Engineer: The target is a phage tail assembly protein from Nevskia sp., possibly one domain of it. Its site spans helices, strands and loops, and the binder is a nanobody.

Target sequence: MKTITGTLRDGITISGKTHLEFELREPTTDDLFEAEDEAGTDTPLKFNGAVIARTLVRCGTFNGPFTFQMIRKLTRRDYVTLSNAMKEAEKLGEG

Starting nanobody: EVQLVESGGGLVQTGDSLRLSCAASGSTSNFYSMAWFRQAPGKQRELVARVFSSGYTTYADFAKVRFTISRDTAKQTVYLQMSSLRPEDTAVYYCAVAYRSDQYWGQGTQVTVSS

In silico complex, binder last:
């Protein structure tokens, strides 16, 4: 299973420290089903956010646990960055 | 509401093995991942290992060779098999999970490795 790395512009702030460098793992079909159960299919922003929360491995020196609330606090630009990285990771898993 | 209970800690000698267990209770339970962290006196809490719902695992560099994380999804239990223990492994070991907006942490189990 491969991962995708990248850098956030504004980052995730945990306990006063801001983390920029992220790593996402490939989502599985089960991750998608679980995100659908969590967020529903009529809420694409929340659905994609749930997949990201389930697949983040680390950000900077923060190694989790990641929550959906942390995704909710991203800037729009950083959300797009993670969303695009997740799509790239999905293509790696699909072959 | 999720509750985590760690067990398996104790006092052992250098070179010994220990297996830690963490059982999660609570209704809903497709945790994003289950992880072990540790904190030695005067140090920051650090990741030891994590297993994702997909089966993907990550390990800290110090743990890659000597420790193995595994999970029993049916029992909602995560294990940490620790081998070739050293005094620097002495710490409180914590189980952690996350789901939706919440993080859940256990109270910890002490591991002490004597010379």
């Amino acid at each position: 299973m491969k991962t995708i790395t990248g850098t956030l512009r504004d980052g995730i702030t945990i306990s006063g420290k801001t983390h920029l460098e992220f790593e996402l793992r490939e989502p599985t079909t089960d991750d998608l089903f679980e995100a659908e159960d969590e967020a529903g299919t009529d809420t694409p922003l929340k659905f994609n956010g749930a997949v990201i929360a389930r697949t983040l491995v680390r950000c900077g020196t923060f190694n989790g646990p990641f929550t959906f609330q942390m995704i909710r606090k991203l800037t729009r630009r950083d959300y797009v960055t993670l969303s695009n990285a997740m799509k790239e990771a999905e293509k790696l898993g699909e072959g | 509401e999720v509750q985590l209970v760690e067990s398996g800690g104790g006092l052992v000698q250098t070179g010994d093995s220990l297996r830690l267990s963490c059982a999660a209770s609570g209704s809903t339970s497709n945790f994003y991942s289950m992880a072990w962290f540790r904190q030695a006196p005067g140090k920051q809490r650090e990741l030891v290992a994590r297993v994702f719902s997909s089966g993907y695992t990550t390990y800290a560099d110090f743990a890659k060779v000597r420790f193995t994380i595994s999970r029993d999804t049916a029992k909602q239990t995560v294990y940490l098999q620790m081998s070739s223990l050293r005094p620097e492994d002495t710490a409180v070991y914590y189980c952690a999970v996350a789901y939706r907006s919440d993080q859940y942490w256990g109270q910890g189990t002490q591991v002490t490795v004597s010379s």

Analyst: All structures and binding effects here come from computation rather than measurement. Numbering runs sequentially along each chain, without an antibody scheme. Each step is compared with the parent, the best design so far.

Engineer: What does Ala98→Asn do in the binder's CDR3?

Analyst: It is computed to be strongly unfavorable. Ala98 rests against target Pro65, while the variant has no reliable pose. A larger, polar amide probably suits that nonpolar ring poorly.

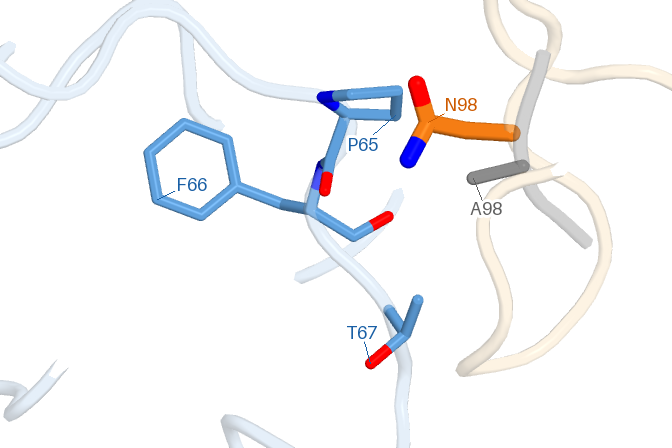
Ala98→Asn is shown with the old side chain gray, the new one orange, and target Pro65, Phe66 and Thr67 blue. The close-ups each come from a single predicted structure, whose polar contacts are dashed; the text counts only contacts that most of the models share.

Engineer: What about Ser54→Glu and Tyr56→Phe in CDR2, with Arg100→Tyr in CDR3?

Analyst: Together they are computed to be very unfavorable. In the parent, Ser54 only grazes the target, Tyr56 lies against target Met1, Thr3 and Arg25, and Arg100 meets target Glu38 and Phe68. The variant cannot be placed confidently, and no single substitution can be blamed.

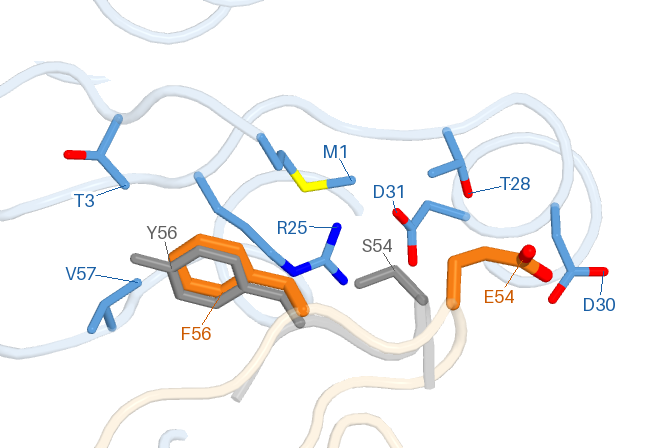
Tyr56→Phe and Ser54→Glu appear with target Met1, Arg25 and Asp31.

Engineer: And Asn30→His and Tyr32→Lys in CDR1, plus Phe52→Tyr in CDR2?

Analyst: This step is also computed to be highly unfavorable, leaving the pose uncertain. Asn30 and Tyr32 originally hydrogen-bond to target Glu34 and Glu38 respectively, and Phe52 sits against target Arg25, Leu56 and Val57. Disturbing two aromatic contacts at once may be costly.

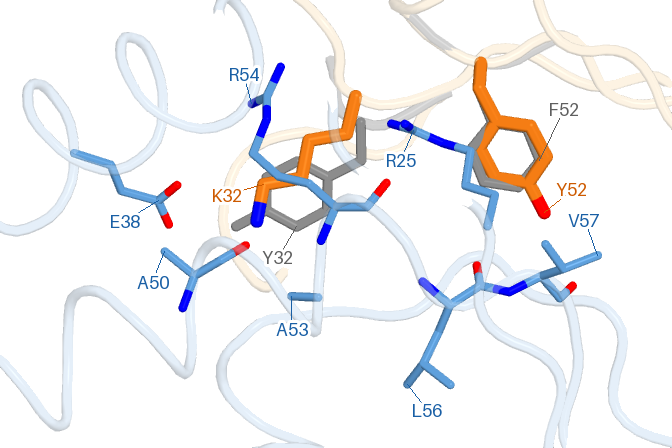
Tyr32→Lys and Phe52→Tyr are drawn with target Arg25, Glu38 and Val57.

Engineer: How do Ser53→Ala in CDR2 and Ser101→Asn in CDR3 fare?

Analyst: The pair is computed to be favorable, and both enter the parent. Binder position 53 gives up hydrogen bonds to target Asp31 and Arg54. Where Ser101 hardly reached target Gln69, Asn101 packs against it and bonds to its backbone, and binder Arg100 gains a bond to the backbone of target Glu38. The longer amide may outweigh the losses, though neither substitution is isolated.

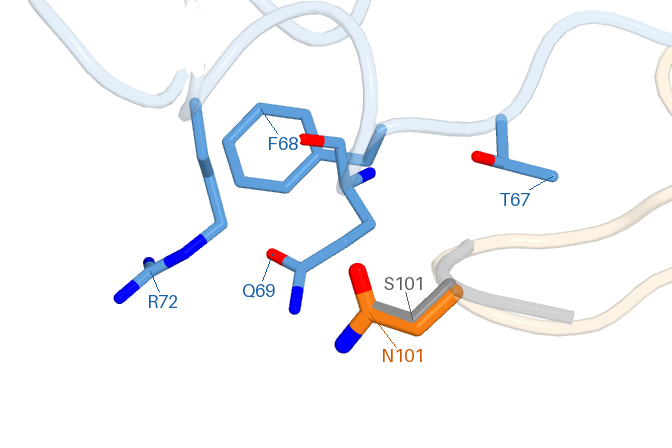
Ser101→Asn is shown beside target Thr67 and Gln69.

Engineer: From that parent, what of Ala53→Leu, Tyr56→Met and Ala98→Thr?

Analyst: They are computed to be strongly unfavorable, with no dependable pose. The two alanines sit by target Arg54 and Pro65, where bulkier groups might crowd, and methionine removes the ring lying against target Met1 and Arg25.

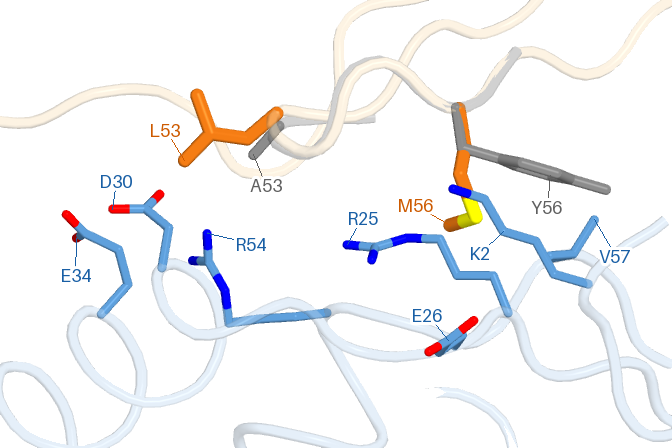
Tyr56→Met and Ala53→Leu appear with target Arg25 and Arg54.

Engineer: Suppose Arg50→Tyr in CDR2 comes with Ala98→His?

Analyst: The computed effect is very unfavorable. Arg50 hydrogen-bonds to the target backbone at Val57 and Asn63, which tyrosine's single hydroxyl probably cannot reproduce. Histidine may also crowd target Pro65, but no trustworthy pose confirms either idea.

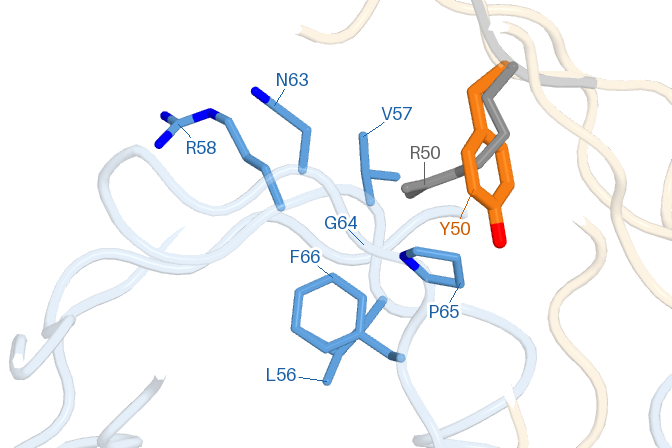
Arg50→Tyr is drawn with target Val57, Asn63 and Pro65.

Engineer: What does Ser54→Glu do alone?

Analyst: It is computed to be unfavorable, so serine stays. Its hydrogen bond to target Arg25 becomes a salt bridge, with packing against target Arg25 and Thr28. However, the carboxylate also approaches target Asp31, and in this parent repulsion may outweigh the gain.

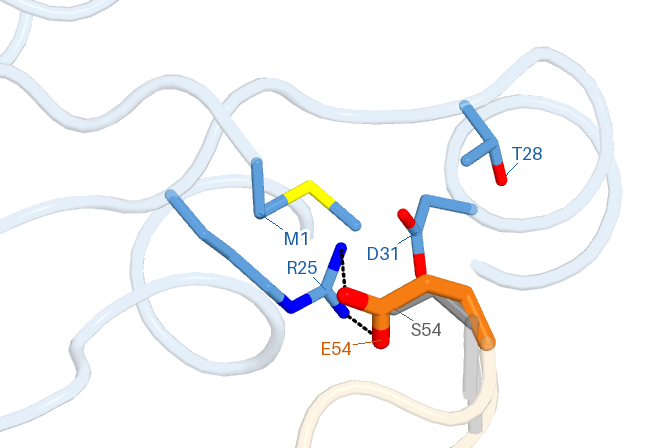
Ser54→Glu is shown among target Arg25, Thr28 and Asp31.

Engineer: And Tyr99→Ile in CDR3?

Analyst: That is computed to be sharply unfavorable. Tyr99 merely brushes target Glu38, yet the variant lacks a convincing pose. The contacts do not explain this.

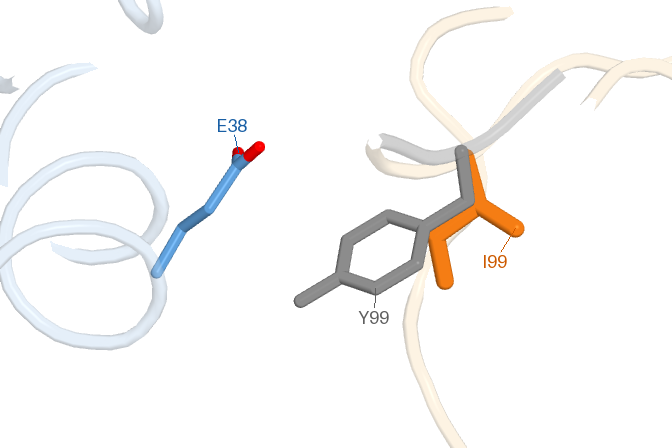
Tyr99→Ile appears with target Glu38.

Engineer: What if Ser54→Glu and Tyr99→Ile are combined?

Analyst: The combination is computed to be strongly unfavorable. Serine's bond to target Arg25 is removed and the new contacts are uncertain, with no sign that either substitution rescues the other.

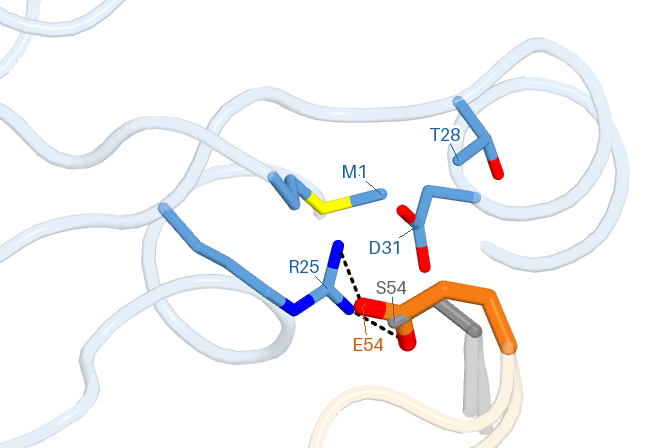
Ser54→Glu is drawn near target Met1, Arg25 and Asp31.

Engineer: How about Phe52→Tyr with Arg100→Asn?

Analyst: The computed result is highly unfavorable, without a settled pose. Tyrosine adds a hydroxyl near nonpolar target Leu56 and Val57, while asparagine removes a long, positive side chain beside target Glu38. Either could hurt.

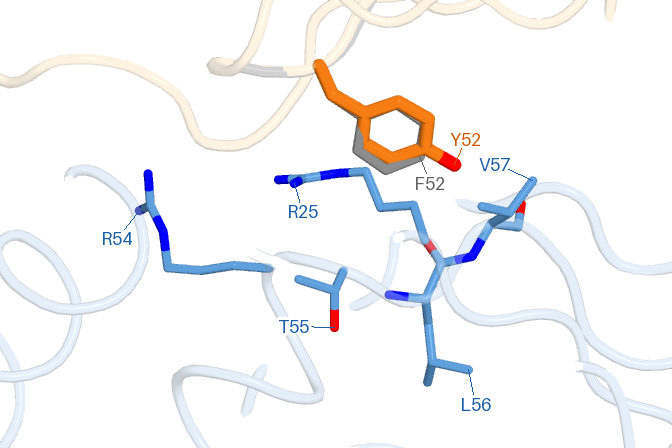
Phe52→Tyr is shown with target Arg25, Leu56 and Val57.

Engineer: And Tyr32→Arg with Tyr56→Phe?

Analyst: These are computed to be very unfavorable, and their placement is unclear. Beyond its hydrogen bond, Tyr32 fits against target Glu38, Ala53, Arg54 and Thr67. A flexible cation may be a poor replacement for that ring, although the binder also loses Tyr56's hydroxyl.

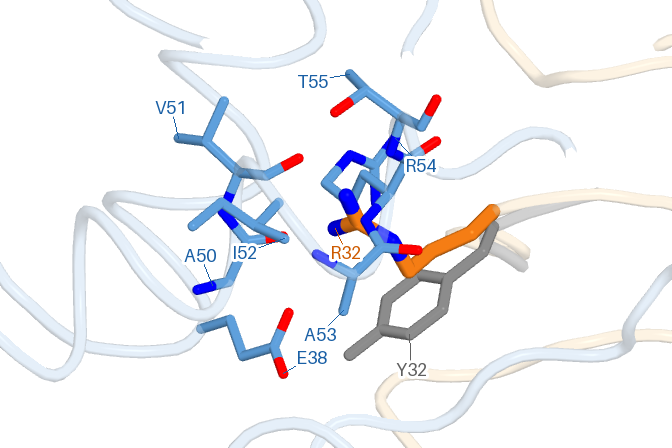
Tyr32→Arg appears with target Glu38, Ala53 and Arg54.

Engineer: What happens with Tyr56→Asn by itself?

Analyst: It is computed to be strongly unfavorable. Tyrosine leans on target Met1 and Arg25, whereas asparagine yields no reliable pose. Its polar amide may pack poorly against their hydrocarbon portions.

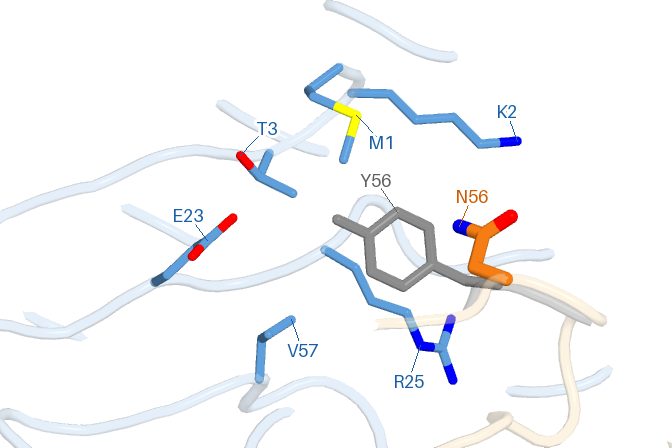
Tyr56→Asn is drawn with target Met1, Thr3 and Arg25.

Engineer: What about Tyr56→Thr, with Tyr99→Ile and Gln103→Ala in CDR3?

Analyst: This trio is computed to be favorable and is carried forward. Thr56 keeps the packing against target Met1 and Arg25, perhaps through its methyl group. Ala103 still touches target Pro65 but loses glutamine's bond to its backbone, and Ile99 makes no lasting contact. Binder Arg50 gains packing against target Val57, while binder Ala98 loses its contact with target Pro65. These shifts do not explain why isoleucine is now tolerated.

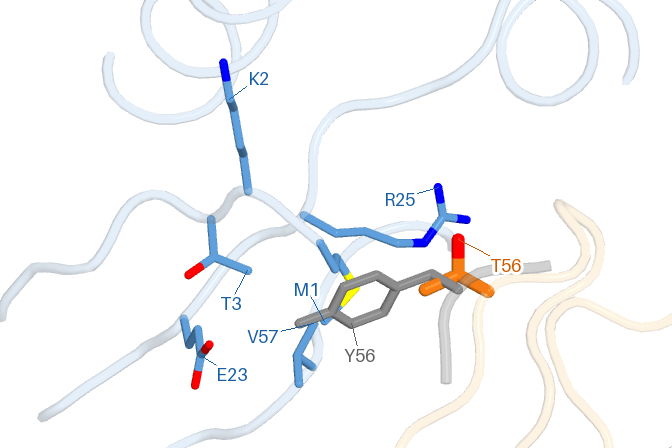
Tyr56→Thr is shown beside target Met1, Thr3 and Arg25.

Engineer: From there, what of Thr56→Tyr, Arg100→Trp and Asn101→Ile?

Analyst: The step is computed to be highly unfavorable, with no credible pose. Isoleucine cannot make Asn101's side-chain bond to target Gln69, and tryptophan removes the positive charge by target Glu38. Their effects cannot be separated from the restored tyrosine's.

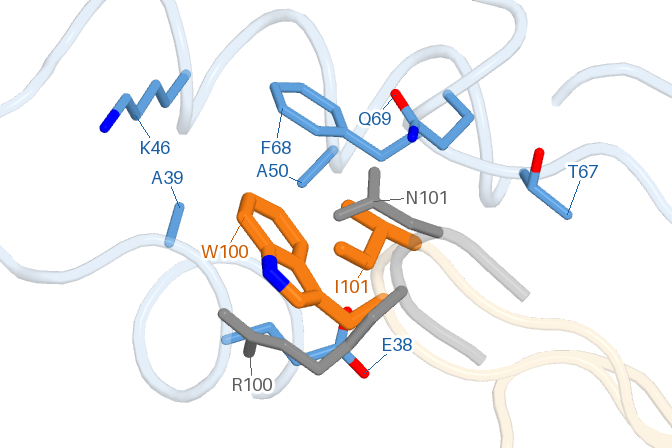
Arg100→Trp and Asn101→Ile appear with target Glu38, Phe68 and Gln69.

Engineer: And Arg50→Leu, Phe52→Gln and Arg100→Tyr?

Analyst: Their computed effect is very unfavorable, and the pose is unresolved. Leucine cannot supply Arg50's bonds to the target backbone, glutamine removes the ring against target Arg25 and Val57, and target Glu38 again loses its neighboring arginine. Any of these may contribute.

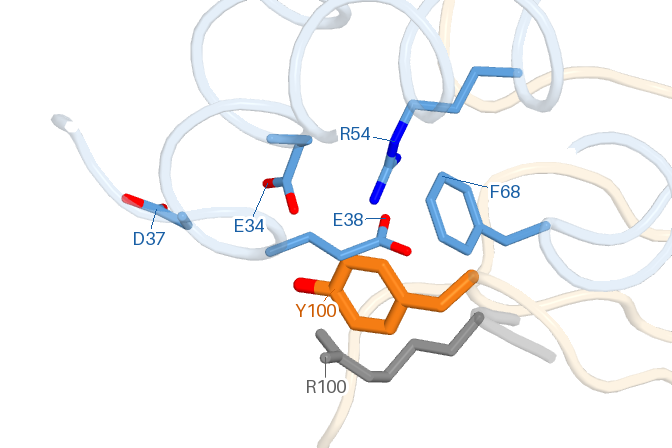
Arg100→Tyr is drawn with target Glu34, Glu38 and Phe68.

Engineer: How do Tyr32→Lys and Ser54→Gly fare with Asp102→Pro in CDR3?

Analyst: They are computed to be strongly unfavorable, with no clear placement. Tyr32's bond to target Glu38 and Ser54's packing against target Thr28 both stand to be lost. Asp102 scarcely meets target Thr67, but proline and glycine could alter the loops' shapes.

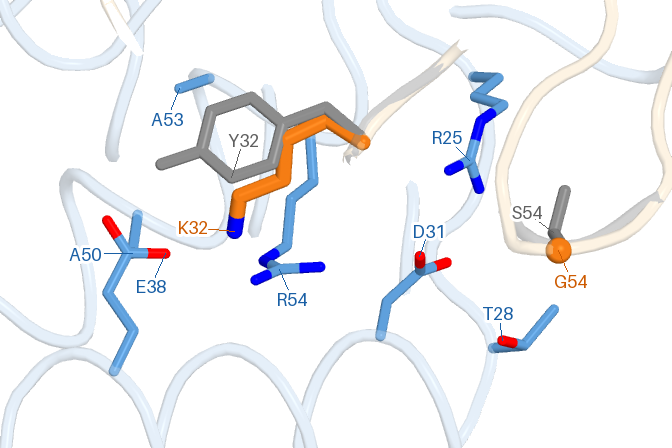
Tyr32→Lys and Ser54→Gly are shown with target Thr28, Glu38 and Arg54.

Engineer: What does Ser54→Glu do in this parent?

Analyst: Here it is computed to be favorable, and it is kept. Serine packed only against target Thr28, while glutamate also reaches target Arg25 and Asp31, forming a salt bridge with the arginine. Binder Ala98 regains target Pro65, and binder Thr56 loses target Arg25. The like charge of target Asp31 remains close, so the reversal presumably reflects the three intervening substitutions, perhaps through extra room beside Thr56.

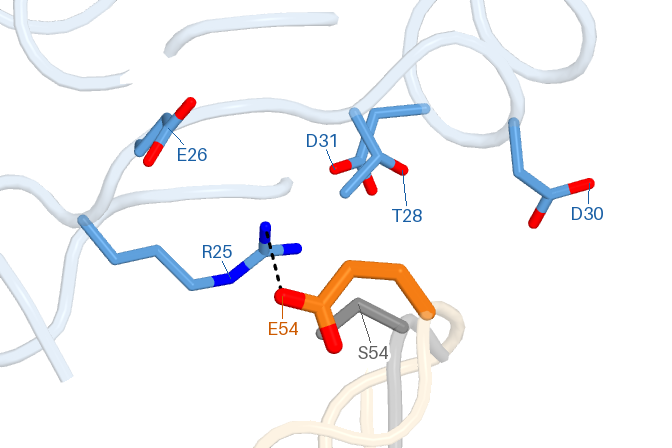
Ser54→Glu appears among target Arg25, Thr28 and Asp31.

Engineer: Which design is best overall?

Analyst: The one carrying Ser53→Ala, Ser54→Glu, Tyr56→Thr, Tyr99→Ile, Ser101→Asn and Gln103→Ala. It is computed to be far more favorable than the start, with a confidently predicted interface.

Its sequence: EVQLVESGGGLVQTGDSLRLSCAASGSTSNFYSMAWFRQAPGKQRELVARVFAEGTTTYADFAKVRFTISRDTAKQTVYLQMSSLRPEDTAVYYCAVAIRNDAYWGQGTQVTVSS

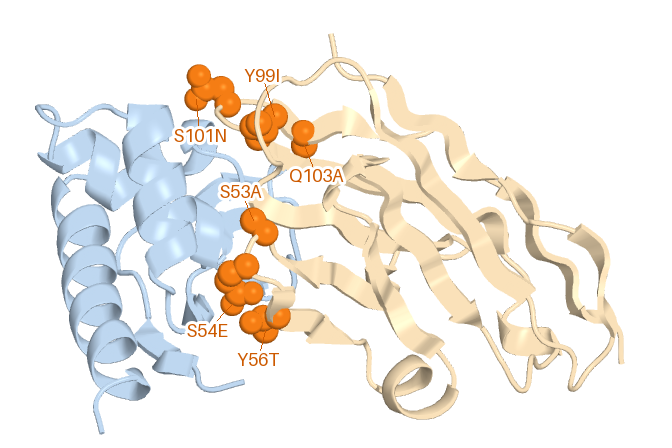
The whole complex shows the target in pale blue and the binder in pale orange, with side chains that differ from the start as orange spheres.

Engineer: So what does this target want from a binder?

Analyst: The predictions favor keeping aromatic Tyr32 against target Glu38 and Arg54, and Phe52 against target Leu56 and Val57. They also favor Arg50 bonding to the target backbone and Arg100 beside target Glu38, though all four positions were only changed alongside others. Target Pro65 is cradled by the binder's small Ala98 and Ala103 and its framework aromatics Phe37 and Trp105. Binder Asn30 and Asn101 supply hydrogen bonds to target Glu34 and Gln69.

The predictions argue against larger residues at binder position 98, asparagine at 56 and, less certainly, cations at 32. Context matters too: binder Glu54, which pairs with target Arg25, is favored only in the design with Thr56, Ile99 and Ala103, so a salt bridge alone does not guarantee a predicted gain.